Recognition of a FAS1-like dehydratase domain by a minibinder

The target was the FAS1-like dehydratase domain-containing protein from Candidatus Lokiarchaeota archaeon.

Target sequence: MQNDDKFASFKRKLDEIIKDIGIRELIINEKEIIKFCELINDNNEIYYNNSEAKKSGFEGKLVPPGYIMNLTNPYIQKIFIKGGAEFFPGLIKGVIHVGSKIKYFKPMIMDKKFKIKIENSEPVEKSGEKGSYYSVIIKLSILDQEDTVYAIDNHEFFFKLN

Starting binder sequence: GLAIIDTYARKDGTVDIEIEVIDHPLEEKILREVLRYLKENFDVDAELDEEKGVIRVKGVKVKDEFELVFSVYVLISNLYPDLPVEINIDKIKN

This is the structural model for those sequences.
């Protein structure tokens, strides 16, 4: 059926894009984090000063928890830039970023190396008064080099069918 | 609240883009931040229609459409993580 073909095509293309991105080194830029802290008026010295962070019991300056989305959003962007023409307008006509849920497991030390792993849920077809859409969770996991999970950012998207 | 990014394909192979924010107490602040970002980071004709509360971006080349749209999405998501963003591609203006 045509709808089954669209679902399979959408699922396949999304899987291919995410697989092609793969696991990537996560780039943490201190200058950008300082800009972020200034923008939100957060002057906590544990983000700026290793000595102050160590007084608080950390190995060094922390990445602010509020910055996690700034670290993960570029990978969401990469999915849509890389795959946009394959989705729009043939398979979908729009997308809604509903929100994200971030789970924090361990404090991220600014000078530590991290990687990011991207996964997607099986798309779930849903219906509302205004039509059908696919609900997809895109999960971004921030890991250290030993695969310990530091944070998980789950983004929910509704993909509006064409 | 909701942020909406709509694109409209034109006959000449360019795209017009409209950006608005609905039911948000910081609507004007958000729109001015987006406008500043667009002017600083893209070579585009962007203006804020203050009466209607809509940013209008004209003449975006099709090859640049997704980079622009999803860069604005990232800006809004980073600054206002609780504000959902709706993106609609190739709408038809009535």

All structures and binding effects described here were predicted by computation, not measured in a laboratory.

Judged against the starting binder, which served as the first working design, N78H/E86L/D90L conferred greatly diminished predicted binding. Asn78, on the binder's second helix, had packed against target Asn70 and hydrogen-bonded to target Asn73. Glu86, on its fifth strand, had rested on target Ile96 and formed a salt bridge with target Lys160, while loop residue Asp90 grazed target Pro89. Leucine cannot form a salt bridge, but no reliable complex emerged to show which change mattered. The variant was dropped.

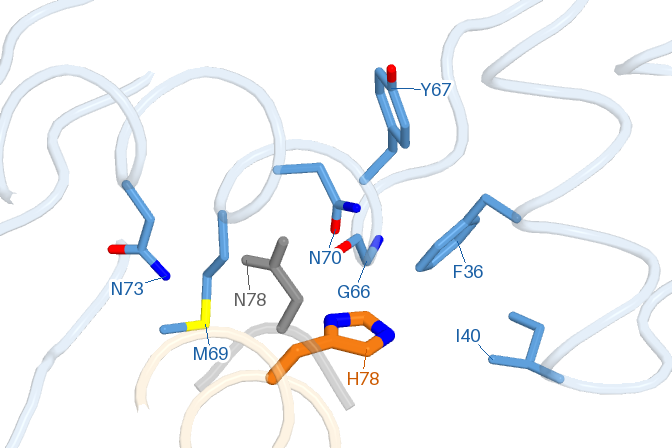
N78H near target Met69, Asn70 and Asn73, with the old side chain gray, the new one orange and target residues blue. Dashes in these pictures mark polar contacts in a single prediction; the text follows the consensus of the predictions, so the two can differ.

Predicted binding after F66H/N88Q/I89E deteriorated sharply, and the working design stood. Binder Phe66, on the helix, and Ile89, on the strand, had both leaned on target Phe88, with Phe66 also covering target Gly84. Binder Asn88 had hydrogen-bonded to target Lys160. The variant docked differently, placing His66, Gln88 and Glu89 by target Ile40, Lys101 and Ser100, respectively. Polar side chains were plausibly poor partners for the nonpolar ring of Phe88.

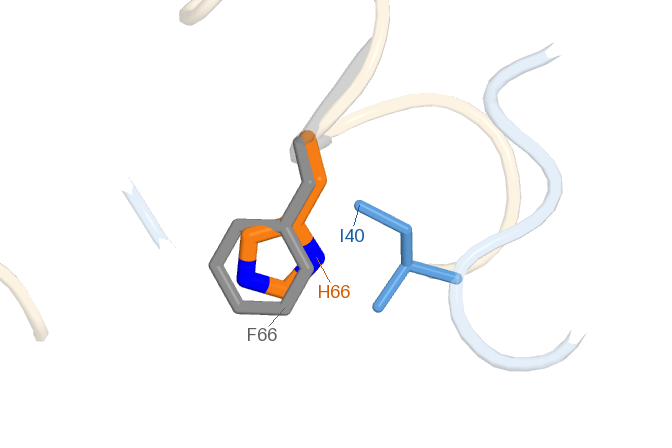
F66H beside target Ile40, with the old binder laid onto the new pose.

Introducing S71A/L79Q/N88S was predicted to lower binding severely, and the variant was set aside. It removed the hydroxyl through which binder Ser71 bonded to target Gln77, shortened the binder residue that reached target Lys160, and made polar a helix position that had brushed target Leu39. The complex could not be modelled with confidence, leaving the cause unresolved.

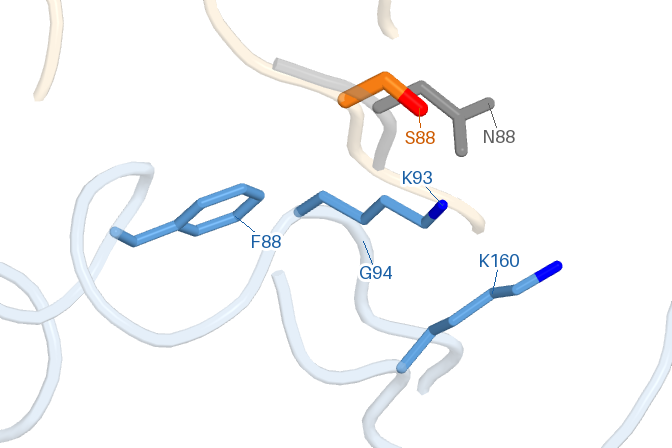
N88S with target Phe88, Lys93, Gly94 and Lys160.

Relative to the working design, S71G alone conferred diminished predicted binding and was not kept. The serine's hydrogen bond to target Gln77 gave way to a marginal contact. Losing that bond was a likely cost, although glycine also tends to destabilize a helix.

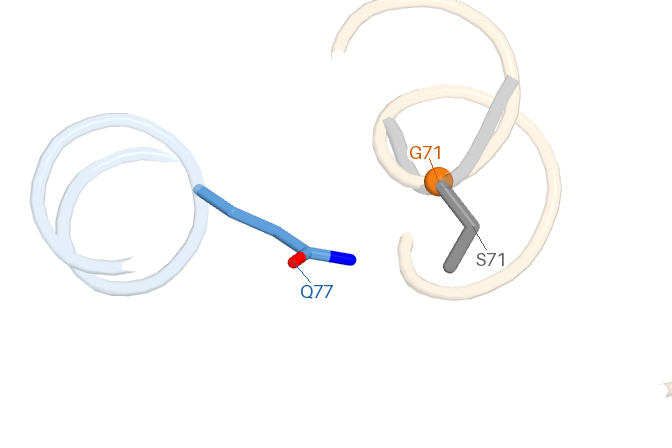
S71G beside target Gln77.

Modelled binding after E67D deteriorated greatly, so glutamate stayed. Glu67, on the binder helix, had packed against target Ile81, whereas aspartate, with the same charge but one methylene fewer, only skimmed Ile81 and target Gln77. Binder Tyr73 gained a hydrogen bond to target His97. Shorter reach and aspartate's weaker helix preference may have contributed, but the contacts hardly explained so large a loss.

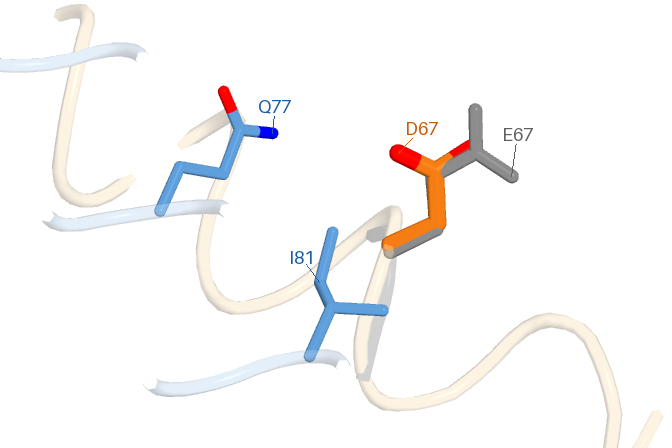
E67D with target Gln77 and Ile81.

Introducing Y73Q/V74R/N78A along the binder helix lowered predicted binding substantially, and the variant was discarded. Tyr73 had lain against target Ile76 and His97; glutamine hydrogen-bonded to His97 but gave up Ile76. Val74 had packed on target Asn73 and Gln77, of which arginine retained only Asn73, and Ala78 lost the hydrogen bond to that residue. The binder's contacts with target Ile81 and Lys160 also disappeared. New interactions, including a bond from binder Ser77 to His97, apparently could not make up for these losses.

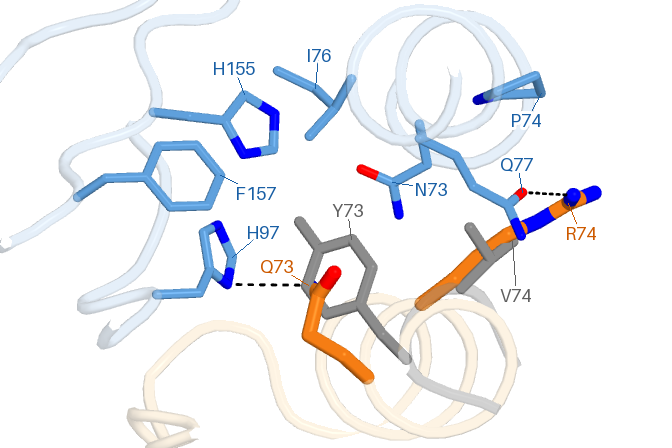
Y73Q/V74R with target Asn73, Ile76, Gln77 and His97.

Compared with the working design, S71D/S77A/N88S conferred diminished predicted binding and was not adopted. The binder shifted to another pose. Asp71 abandoned the serine's partner, target Gln77, and hydrogen-bonded to target Asn44 while lying close to the like charge of target Asp42. Binder residue 77, formerly at the fringe of target Met69, Asn73 and His97, now met target Phe58, and Ser88 grazed target Lys101. The original bonds to Gln77 and Lys160 may have helped to fix the pose.

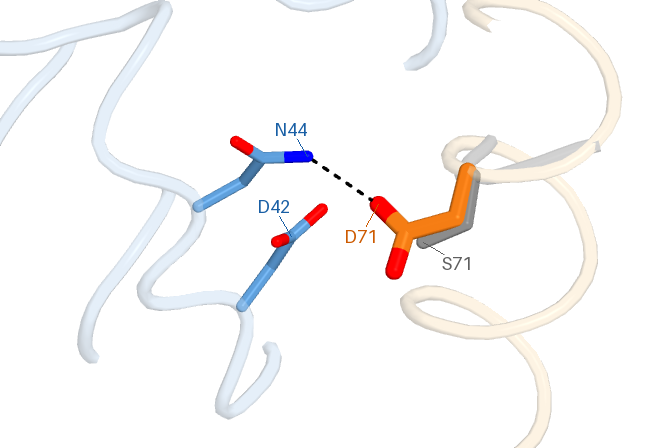
S71D near target Asp42 and Asn44, with the old binder laid onto the new pose.

Predicted binding after E65M/F66L/D90T deteriorated, leaving the working design unchanged. Binder residue 65 made no lasting contact in either form, Leu66 preserved the packing on target Gly84 and Phe88, and Thr90 lost a faint touch on target Pro89. Elsewhere, binder Phe70 exchanged target Val95 for Gln77 and Phe88, binder Tyr73 bonded to target Asn73, and binder Glu67 left target Ile81. These scattered shifts singled out no cause.

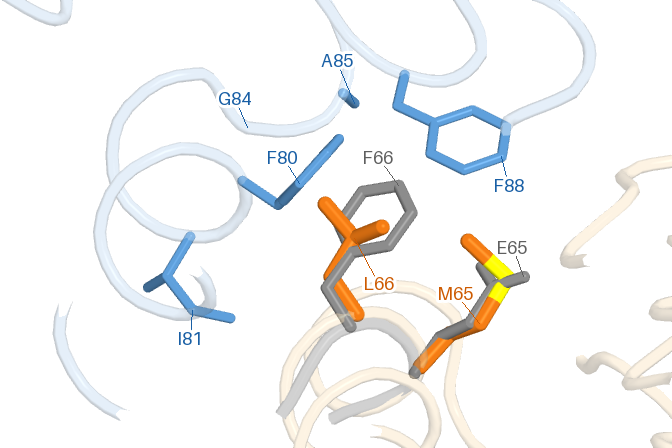
F66L and E65M near target Ile81, Gly84 and Phe88.

Introducing Y73W raised predicted binding, and this variant became the working design. Tryptophan retained the tyrosine's packing on target Ile76 and His97, extended it to target Asn73 and Phe157, and hydrogen-bonded to His97. The indole offers a broader face than a phenol ring, together with an NH donor. It probably suited this partly nonpolar, partly polar site by providing surface coverage and a hydrogen bond at once.

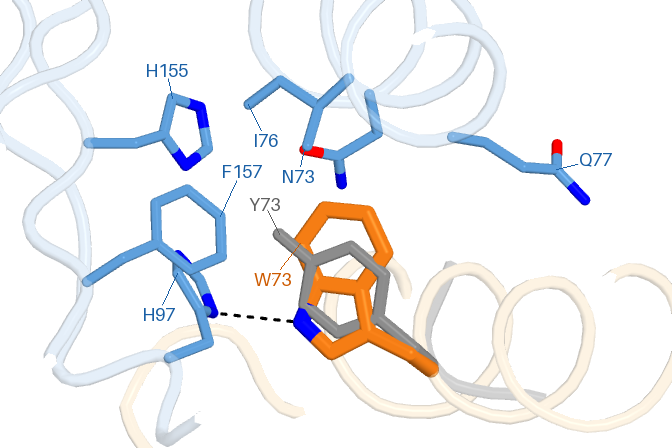
Y73W among target Asn73, Ile76, His97 and Phe157.

Judged against the new working design, F66L/W73F/V74S conferred diminished predicted binding and was rejected. Binder Phe73 held on to target Ile76 and His97 but lost the hydrogen bond and the reach to target Asn73 and Phe157. Leu66 contacted only target Gly84. Ser74 traded valine's packing for a hydrogen bond to target Gln77, while binder Ser71 lost its own bond to that residue. Although further polar contacts formed nearby, the result was consistent with a preference for the larger ring at position 73, without isolating it.

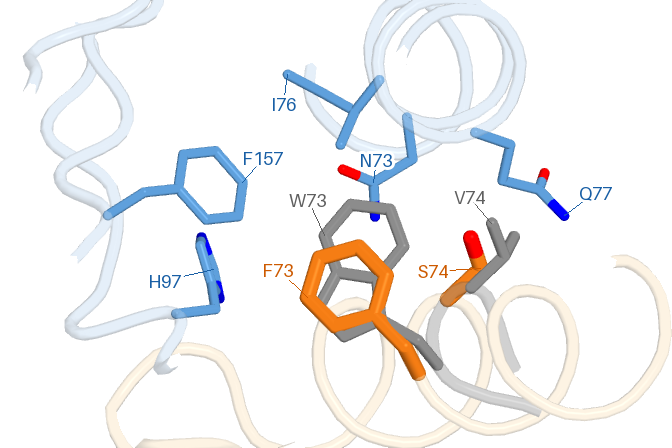
W73F/V74S with target Asn73, Ile76, Gln77, His97 and Phe157.

Predicted binding after F66L alone remained comparable, and the working design kept its phenylalanine. Leucine covered target Gly84 and Phe88 as the ring had done, while binder Phe70 gained packing on target Gln77 and Phe88, and binder Pro84 on target Val98. Position 66 thus seemed to need no aromatic ring, and the earlier losses involving F66L probably depended on its companion mutations.

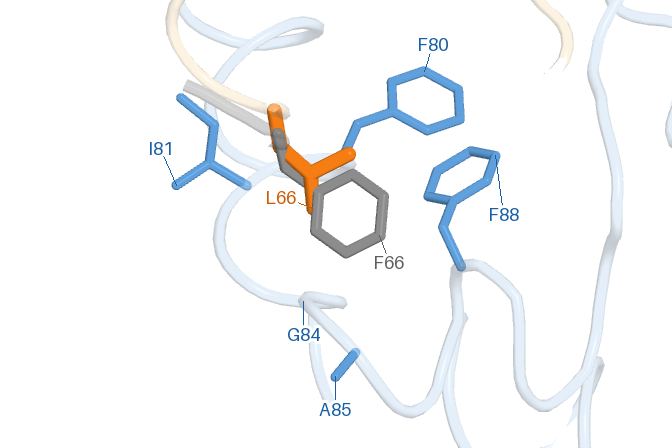
F66L near target Phe80, Gly84 and Phe88.

Introducing S71G/V85I/I89F left predicted binding essentially intact, and the variant was not carried forward. Gly71 again forfeited the hydrogen bond to target Gln77. On the binder strand, Ile85 and Phe89 preserved the backbone hydrogen bonds to target His97 and Lys93, respectively. Phe89 also packed on target Phe88, which Ile89 no longer did in the working design, and binder Phe70 and Asp90 settled against target Phe88 and Pro89. Since S71G had been costly alone, the strand mutations may have offset it, though Trp73 was now present too.

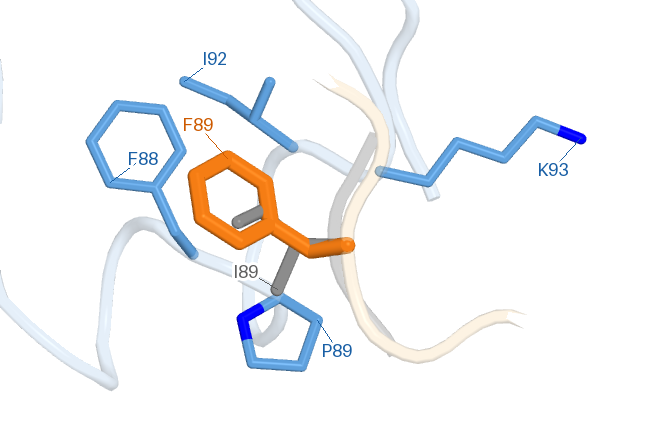
I89F with target Phe88, Pro89, Ile92 and Lys93.

Set against the working design, L79G/V85I/E86A conferred much weaker predicted binding and was dropped. Binder Ile85 kept its backbone bond to target His97, but Gly79 lost the light touch on target Leu39, and Ala86 scarcely reached target Ile96, on which glutamate had packed. Despite some new packing elsewhere, binder Ile89 lost its backbone bond to target Lys93, and binder Glu67 left target Ile81. Trimming these side chains may have loosened both the helix and the strand pairing.

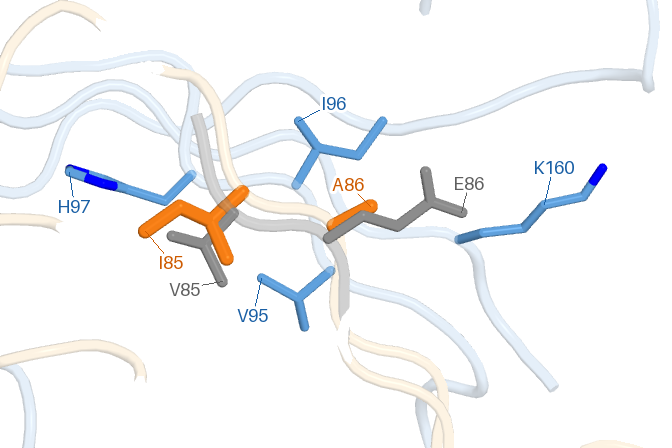
V85I/E86A with target Val95, Ile96, His97 and Lys160.

Modelled binding after V74Y/L79Y/V85I remained comparable, so the working design was retained. Binder Tyr74 added target Pro74 to valine's contacts with target Asn73 and Gln77, Tyr79 packed more fully on target Leu39, and Ile85 maintained the backbone bond to target His97. There was evidently room for larger helix residues here, but the extra contact brought no net predicted benefit.

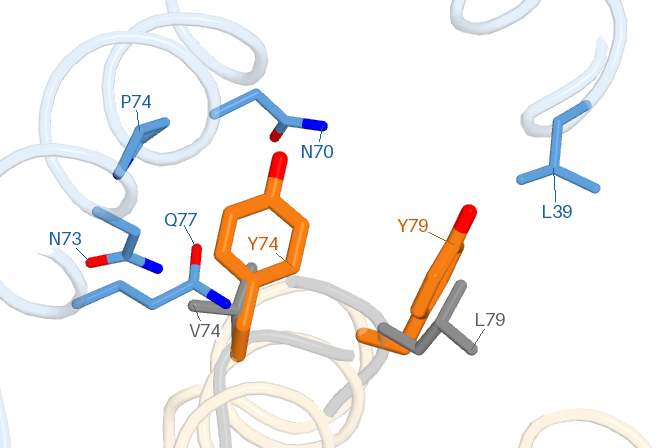
V74Y/L79Y with target Leu39, Asn73, Pro74 and Gln77.

Introducing S71F/N78Q/I89F was predicted to lower binding drastically, and the variant was discarded. No dependable binding geometry was found. Because binder Phe89 had been accommodated before, suspicion fell on the helix, where a bulky ring replaced the hydroxyl bonded to target Gln77 and a longer amide replaced the one bonded to target Asn73. Their effects could not be separated.

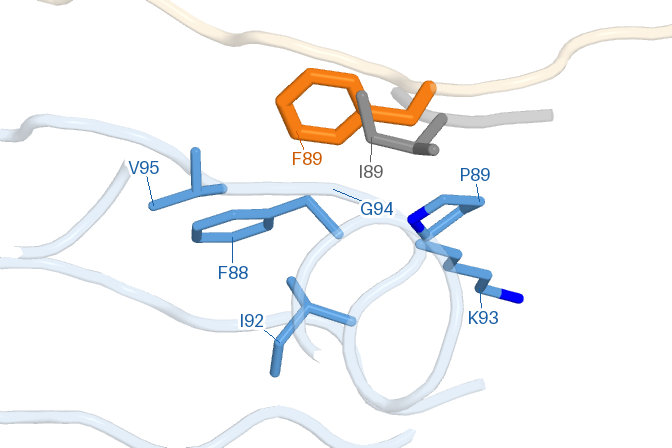
I89F with target Phe88, Pro89, Lys93 and Val95.

Judged against the working design, F66L/V85I/I89F conferred improved predicted binding and was adopted. Binder Leu66 still covered target Gly84 and Phe88, and Ile85 kept its backbone bond to target His97. Phe89 retained the backbone bond to target Lys93 and added packing on both Lys93 and Phe88. Binder Phe70 also closed on target Phe88, and binder Asp90 on target Pro89. Fuller enclosure of Phe88, with Ser71 left in place, was a reasonable explanation, but the gain could be credited only to the combination.

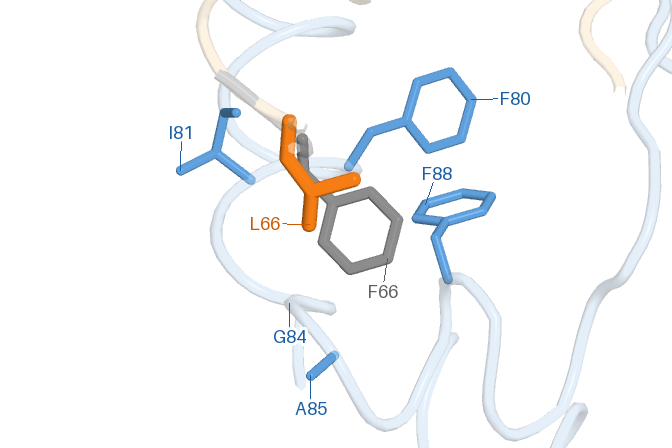
F66L with target Phe80, Ile81, Gly84 and Phe88.

The best design overall therefore carried F66L/Y73W/V85I/I89F. Its interface was modelled with confidence, and its predicted binding far exceeded that of the starting binder.

Final binder sequence: GLAIIDTYARKDGTVDIEIEVIDHPLEEKILREVLRYLKENFDVDAELDEEKGVIRVKGVKVKDELELVFSVWVLISNLYPDLPIEINFDKIKN

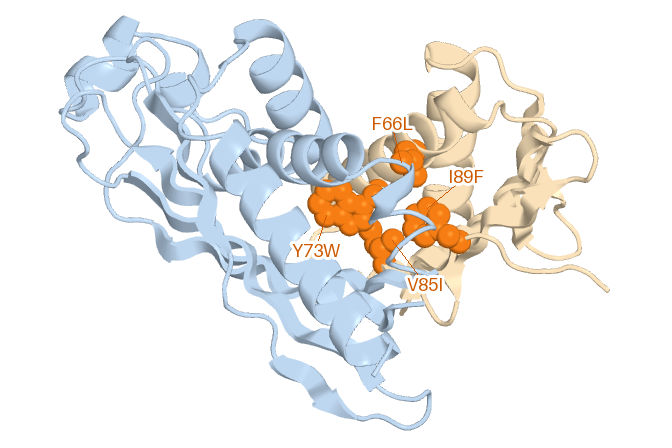
The whole final complex, with the target pale blue, the binder pale orange and side chains that differ from the start shown as orange spheres.

The predictions favored a binder that presented a helix and a strand together. On the helix, the clearest preference was for tryptophan at position 73, spanning target Asn73, Ile76, His97 and Phe157 and hydrogen-bonding to His97. Small polar residues, binder Ser71 and Asn78, supplied bonds to target Gln77 and Asn73, with Val74 packed between those partners. Target Phe88 was best served by nonpolar neighbors: leucine or phenylalanine at binder position 66, Phe70, which also met target Phe80, and Phe89. Along the strand, hydrophobic binder residues 85, 87 and 89 paired through their backbones with target His97, Val95 and Lys93, while Glu86 lay on target Ile96.

The predictions disfavored shortening binder Glu67, although its contact with target Ile81 did not persist in the final model, and replacing Ser71, which never yielded a gain. Within combined mutations, they also argued against polar residues facing target Phe88, smaller side chains at binder position 73, and trimming binder Leu79 and Glu86. Added bulk was most clearly favored where it filled out the sites around target His97 and Phe88 while leaving the helix's hydrogen bonds and the strand pairing intact.